Scientist: The target is a DUF2787 domain-containing protein from Alteromonadales.

Target sequence: MMTVSTSLPLPVSEQFASLLAEQLKNVTSNAVTLNFRDESYDAESGGFRPVEIRLERHLSQWHIQYITEFCYVGIGPFAELTKSLDFDFSCGIFQSIIGECAIEKGAGMYVVWEPNFLSYWQEMEAFSLTICSD

Starting minibinder sequence: NNAADTGDPAEMRELAEEFLEEAREKGIDTDDPKELSKAQREFAKEQGMNPKAIPEFATEFMFLLV

Folding the sequences together gives this model.
Amino acid sequence: MMTVSTSLPLPVSEQFASLLAEQLKNVTSNAVTLNFRDESYDAESGGFRPVEIRLERHLSQWHIQYITEFCYVGIGPFAELTKSLDFDFSCGIFQSIIGECAIEKGAGMYVVWEPNFLSYWQEMEAFSLTICSD
Amino acid sequence: NNAADTGDPAEMRELAEEFLEEAREKGIDTDDPKELSKAQREFAKEQGMNPKAIPEFATEFMFLLV
């Protein structure tokens, strides 16, 4: 089973990397997008925010390109899914509602974000996962 | 109407502020993100928070830290 690299400017845990590697074990392409969706999530009743993770395979190892969380913004039927947090390793940028900065400046938020995401994914089983290969 | 039931951002911000105050009183190291993240999830349980409101609470909490 191929591994997911944790050699990144943010403290991506070995637990998270191992869980991602398990999802990717049967993938034959060199680029994938993982979409984590709570199908009951909507602008009015809330729920678990969608997460998209992009990975690319190089030299028999997976490398995370970005982790993006979305939320609804707007009024009622006109609410649109919008990026709320974006950890972009390929560009070296962290983006949030307050702006963008060098990705290393996002570490304080990342260290709270990841344990919460893993709890939603693994403990609460809040997500349906879709794997899209290039 | 219980704030934990609605996921309203203003109400979740108030709960997040209450959590941080409680964490400080209990001696939780607010500079230790892992301990603080665990305590935040435990606080949500104690409030009886609707699962659908948990992500908004966590988001408001994350922005109080920055």

All structures and binding outcomes here are computed rather than measured.

Does swapping the binder's phenylalanine 63 to tyrosine send binding up, down, or leave it flat?

Colleague: Up, by prediction, so this variant becomes the reference. The ring, on binder helix 3, still lies against the target's Ser96, Ile97 and Met109, and now reaches Ile98. Tyrosine preserves the aromatic packing while adding a hydroxyl, which may fit this largely nonpolar patch more fully.

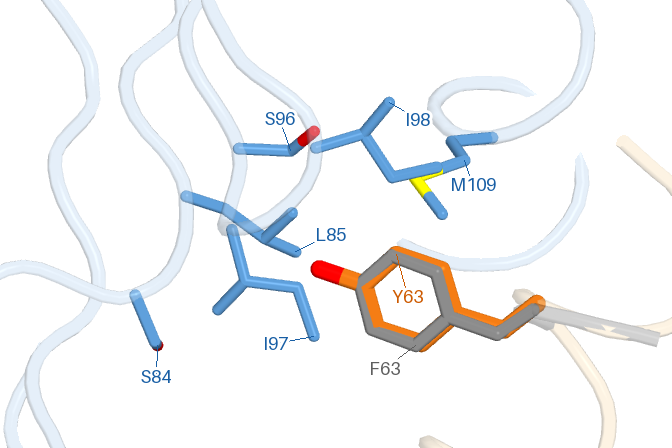
Phenylalanine 63 to tyrosine near target Ser96, Ile97, Ile98 and Met109, with the old side chain gray, the new one orange and target residues blue. Here and below, any dashes link polar atoms that lie close in one sampled model; some don't hold up in repeat predictions, and the text doesn't count them.

Scientist: What are serine 37 to asparagine and glutamine 40 to methionine likely to do together?

Colleague: They're predicted to enhance binding, and both carry forward. On helix 2, Asn37 keeps serine's hydrogen bond to target Asn116 and adds one to the backbone of target Val112. Met40 gives up glutamine's bond and only grazes Asn116. The longer amide at 37 may explain the gain, but neither swap is isolated here.

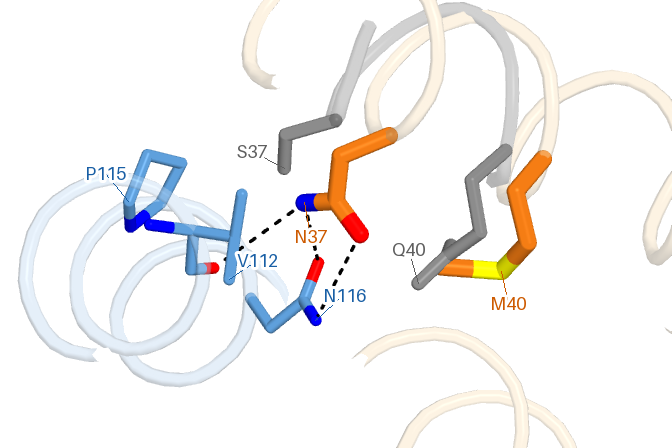
Serine 37 to asparagine and glutamine 40 to methionine beside target Val112, Pro115 and Asn116.

Scientist: Does lysine 52 to arginine weaken or strengthen binding?

Colleague: It weakens predicted binding, so the reference stands. Lys52, on helix 3, hydrogen-bonds to a target loop through Ser40, Ser45, Gly46 and Gly47. Arginine gains a salt bridge to target Asp38 but loses the bonds to the serine side chains. Lysine's compact charged tip seems to suit this loop better.

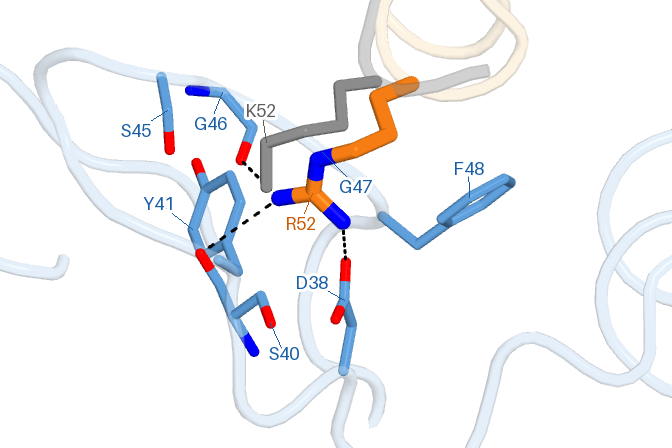
Lysine 52 to arginine with target Asp38, Ser40, Ser45, Gly46 and Gly47.

Scientist: Would you class proline 55 to isoleucine plus leucine 65 to valine as affinity-enhancing, affinity-reducing or neutral?

Colleague: Strongly affinity-reducing in the prediction. In the reference, Pro55 rests on target Gly47 and Phe48, while Leu65 just brushes target Val112. The variant can't be placed reliably on the target, so contacts can't show which helix 3 swap is responsible.

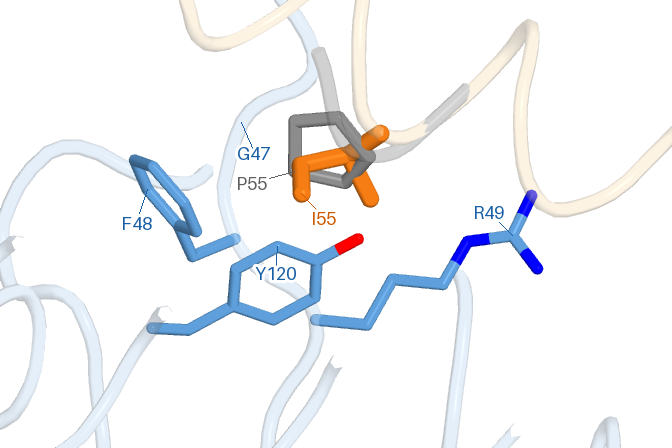
Proline 55 to isoleucine near target Gly47, Phe48, Arg49 and Tyr120.

Scientist: Do methionine 40 to phenylalanine and tyrosine 63 to phenylalanine make the binder stickier?

Colleague: No, it's modelled as far less sticky. Phe40 hardly meets target Asn116, like methionine, and Phe63 loses target Ile98. Nearby, binder Asn37 loses its bond to the target backbone. Undoing the tyrosine probably costs something, and a bulky ring at 40 may disturb its neighbours.

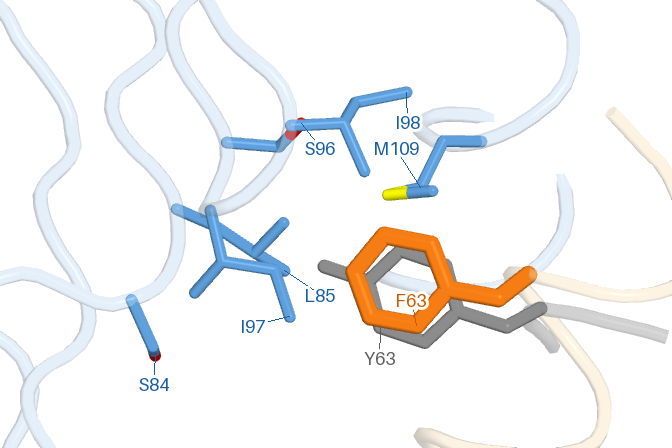
Tyrosine 63 to phenylalanine beside target Ile97, Ile98 and Met109.

Scientist: Up, down or flat for asparagine 37 to threonine?

Colleague: Predicted binding goes down. Threonine sits against target Val112, Pro115 and Asn116, but lacks asparagine's hydrogen bonds to Val112 and Asn116. That suggests this position needs a well-placed polar group as well as packing.

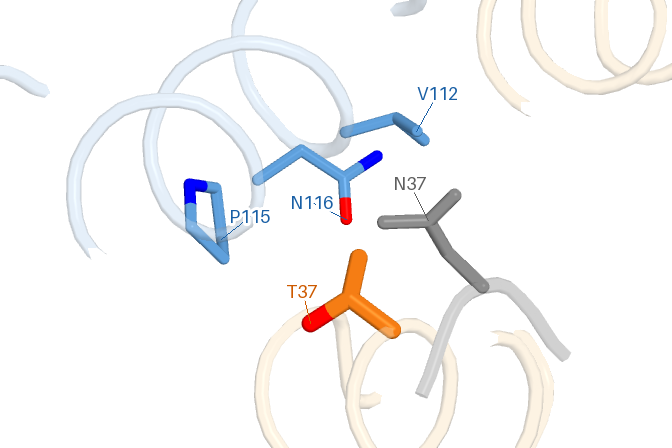
Asparagine 37 to threonine with target Val112, Pro115 and Asn116.

Scientist: What's the likely effect of lysine 52 to isoleucine with isoleucine 54 to serine?

Colleague: Binding is expected to diminish greatly. The swaps remove the amine that bonds to the target loop and the helix 3 side chain that leans on target Met124. Either loss could matter, but the prediction gives no trustworthy bound arrangement to inspect.

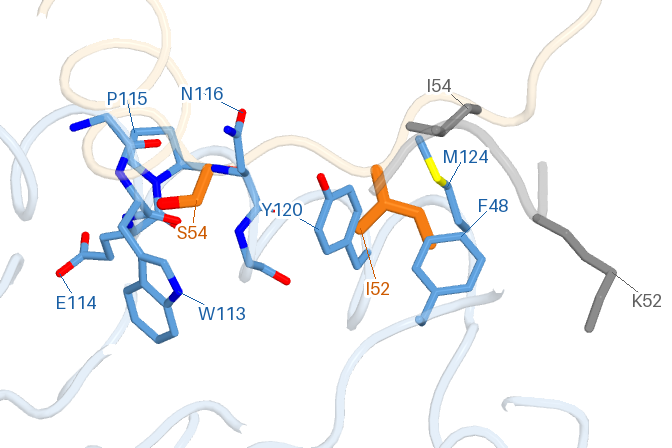
Lysine 52 to isoleucine and isoleucine 54 to serine, laid onto the reference pose, with target Phe48, Tyr120 and Met124.

Scientist: Does asparagine 37 to phenylalanine, with lysine 52 to histidine, strengthen or weaken binding?

Colleague: It weakens it sharply, as modelled. Phe37 touches target Val112 and Asn116 but has no side-chain group to hydrogen-bond with them. His52 holds only Gly47 of the target loop. Both sites lose polar contacts, and a new salt bridge from binder Lys34 to target Glu123 apparently can't compensate.

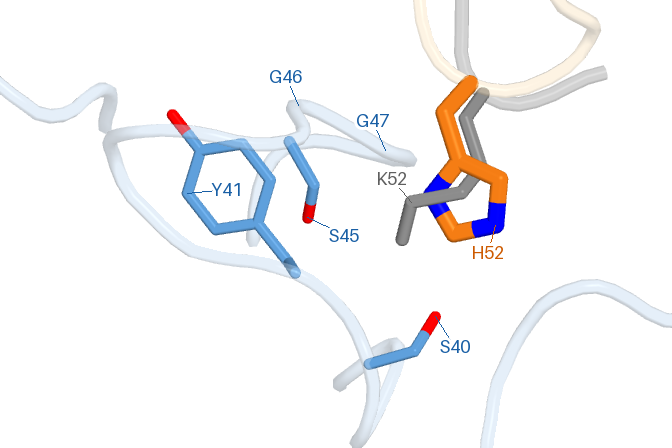
Lysine 52 to histidine near target Ser40, Ser45, Gly46 and Gly47.

Scientist: How would you classify tyrosine 63 to threonine with leucine 65 to threonine?

Colleague: As heavily reducing predicted affinity. Neither threonine keeps a lasting contact with the target. Tyr63 covers target Ile97, Ile98 and Met109 in the reference, whereas Leu65 only skims Val112. A small polar residue probably can't replace that ring, though the swap at 65 may contribute.

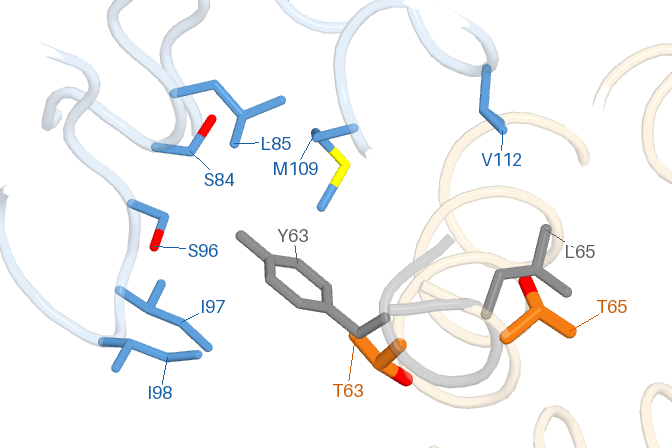
Tyrosine 63 to threonine and leucine 65 to threonine with target Ile97, Ile98, Met109 and Val112.

Scientist: Does arginine 41 to lysine make it stickier?

Colleague: No, much less sticky by prediction. Arg41, on helix 2, lies along target Pro115 and Asn116 and hydrogen-bonds to the latter. Lysine pairs with target Glu123 instead, and binder Asn37 loses its hold on target Val112. The charge is unchanged, so arginine's reach and broad hydrogen-bonding group seem to be what counts.

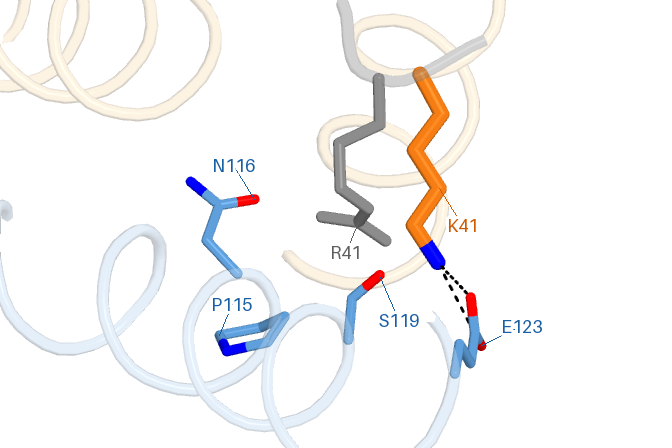
Arginine 41 to lysine beside target Pro115, Asn116, Ser119 and Glu123.

Scientist: Aspartate 31 to glycine plus lysine 45 to isoleucine: up, down or flat?

Colleague: Up in the prediction, and this variant is the new reference. Position 31, in a binder loop, has no stable target contact either way. Ile45, on helix 2, lightly touches target Met124, which lysine doesn't. Binder Tyr63 loses target Ile98, so that contact seems dispensable. These small shifts don't explain the gain or single out either swap.

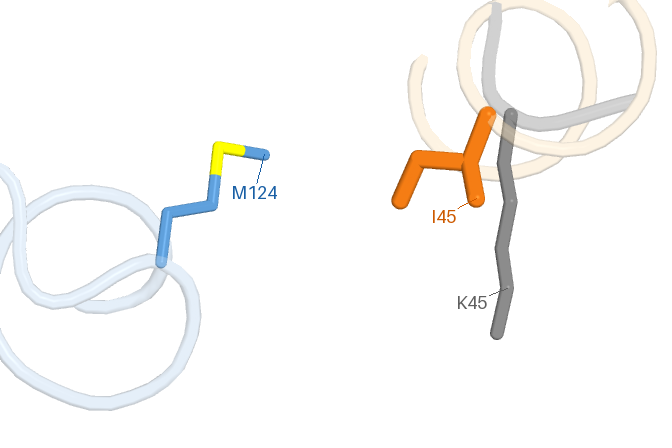
Lysine 45 to isoleucine near target Met124.

Scientist: What are arginine 41 to phenylalanine and lysine 52 to arginine likely to do?

Colleague: Likely diminish binding, the prediction says. Position 41 leaves target Pro115 and Asn116 for Ser119 and Tyr120. Arg52 again gains target Asp38 while losing Ser45. The new contacts seem not to repay the lost hydrogen bonds.

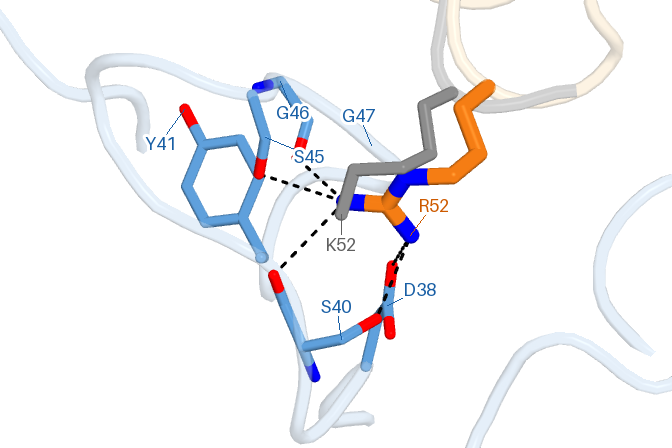
Lysine 52 to arginine beside target Asp38, Ser40 and Ser45.

Scientist: Is binding weaker or stronger with arginine 41 to lysine and proline 51 to threonine?

Colleague: Far weaker, as computed. Thr51, on helix 3, meets target Phe48 more fully than proline does. But Lys41 again abandons target Asn116 for Glu123, and binder Asn37 lets go of target Val112. This resembles the lysine swap alone, making it the likelier cause.

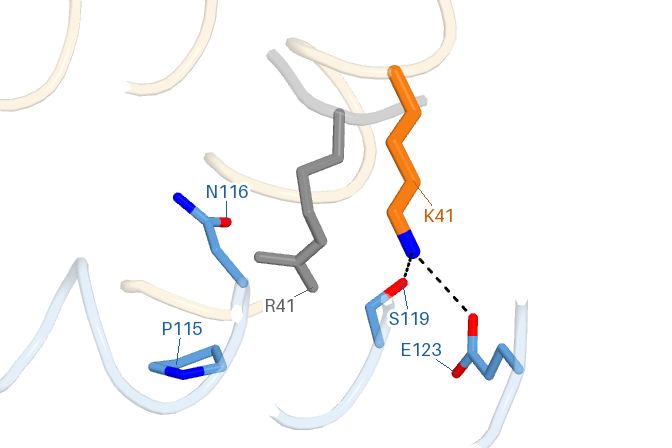
Arginine 41 to lysine with target Pro115, Asn116 and Glu123.

Scientist: Is glycine 7 to leucine with lysine 52 to arginine affinity-enhancing, affinity-reducing or neutral?

Colleague: It's predicted to be strongly affinity-reducing. Loop position 7 doesn't engage the target before or after. Arg52 makes the same trade of target Ser45 for Asp38, and binder Glu56 loses its salt bridge to target Arg49, which may deepen the loss.

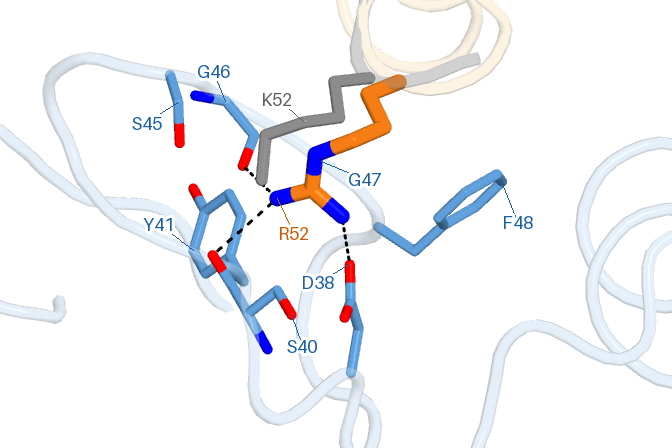
Lysine 52 to arginine near target Asp38, Ser40, Ser45 and Phe48.

Scientist: Does arginine 41 to phenylalanine alone make the binder stickier?

Colleague: No, it's expected to be less sticky. The ring settles on target Ser119 and Tyr120 and gives up the hydrogen bond to Asn116, while binder Asn37 loses target Val112. As with lysine, replacing arginine appears to unsettle the neighbouring contact too.

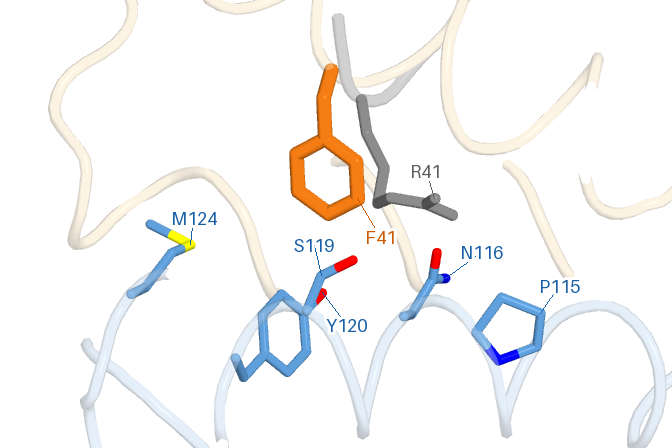
Arginine 41 to phenylalanine with target Pro115, Asn116, Ser119 and Tyr120.

Scientist: Which way does binding move with aspartate 8 to threonine and lysine 52 to arginine?

Colleague: Steeply down, by prediction. Neither residue at loop position 8 holds the target. Arg52 again reaches target Asp38 and drops Ser45, while binder Asn37 loses its bond to the target backbone. Thr8's own contacts can't explain the size of the fall.

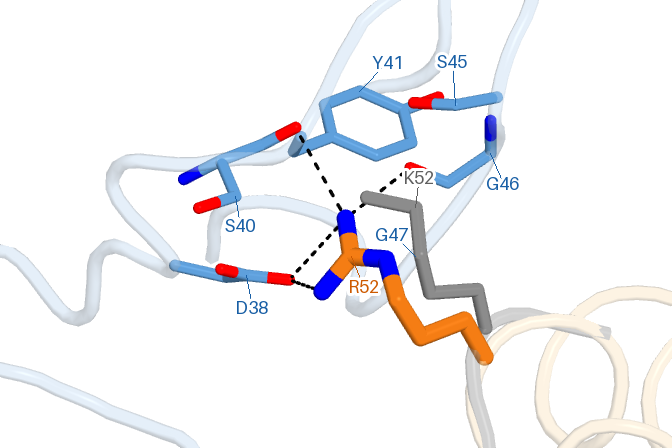
Lysine 52 to arginine with target Asp38, Ser40, Ser45 and Gly47.

Scientist: What's leucine 36 to valine with lysine 52 to arginine likely to do?

Colleague: Greatly diminish modelled binding. Here Arg52 keeps the side-chain bond to target Ser40 but still loses Ser45, a loss common to all these arginine variants. Position 36, on helix 2, has no persistent target contact either way. Valine is less favorable in helices than leucine, so an effect on the binder's fold is possible.

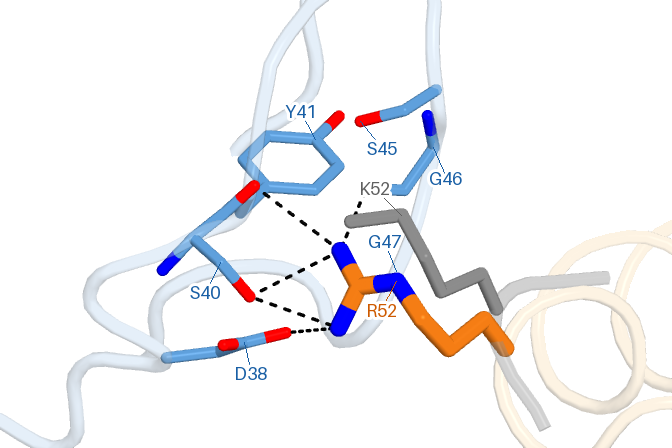
Lysine 52 to arginine beside target Asp38, Ser40, Ser45 and Gly46.

Scientist: Does methionine 12 to alanine weaken or strengthen binding?

Colleague: It weakens predicted binding severely. Neither residue at this helix 1 position keeps contact with the target, so the interface offers no explanation. Trimming a long nonpolar side chain might loosen the binder's own packing.

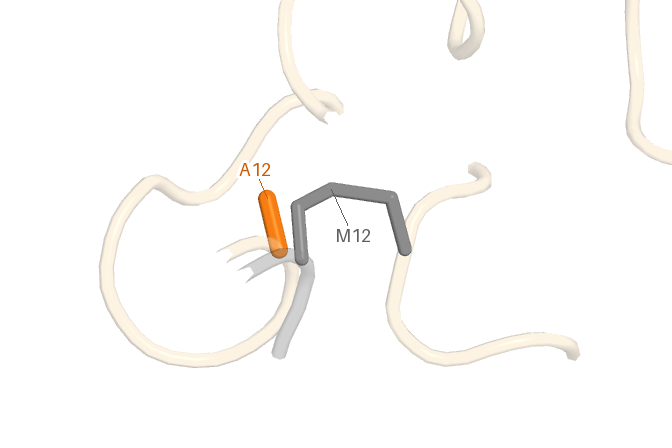
Methionine 12 to alanine, with no target residue near enough to draw.

Scientist: Which design is best overall?

Colleague: The reference carrying Gly31, Asn37, Met40, Ile45 and Tyr63. It's predicted to bind far better than the starting design, with a confidently modelled interface.

Its sequence: NNAADTGDPAEMRELAEEFLEEAREKGIDTGDPKELNKAMREFAIEQGMNPKAIPEFATEFMYLLV

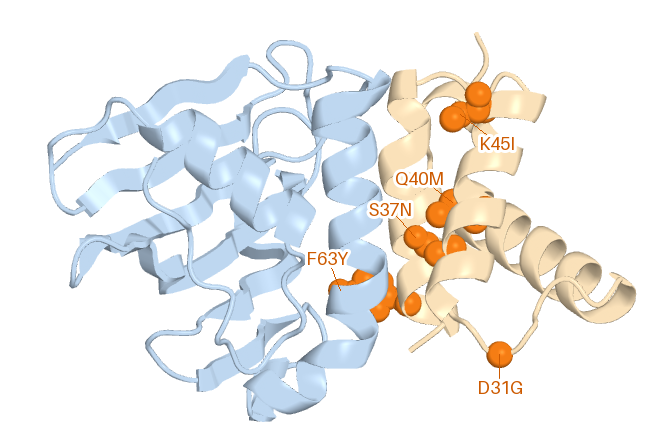
The final complex, with the target pale blue, the binder pale orange and side chains that differ from the start as orange spheres.

Scientist: So what does this target want from a binder?

Colleague: The predictions favor specific hydrogen bonds alongside nonpolar packing. On binder helix 2, they favor asparagine at 37, bridging the target's Val112 backbone and Asn116, and arginine at 41, bonding to that same Asn116. On helix 3, they favor lysine at 52 for the target's serine and glycine loop, and tyrosine at 63 over target Ile97 and Met109.

Around these, the best model has binder Pro55 on target Gly47 and Phe48, Ile54 on target Met124, Glu56 paired with target Arg49, and Met62 against target Met109, Val112 and Trp113, though no variant isolates their contributions.

The predictions disfavor exchanging lysine and arginine at 41 or 52, even for a new salt bridge, and trading the hydrogen bonds at 37 or 41 for packing alone. Shrinking the ring at 63 looks risky as well, and binder Met12 is best kept even though it has no direct hold on the target.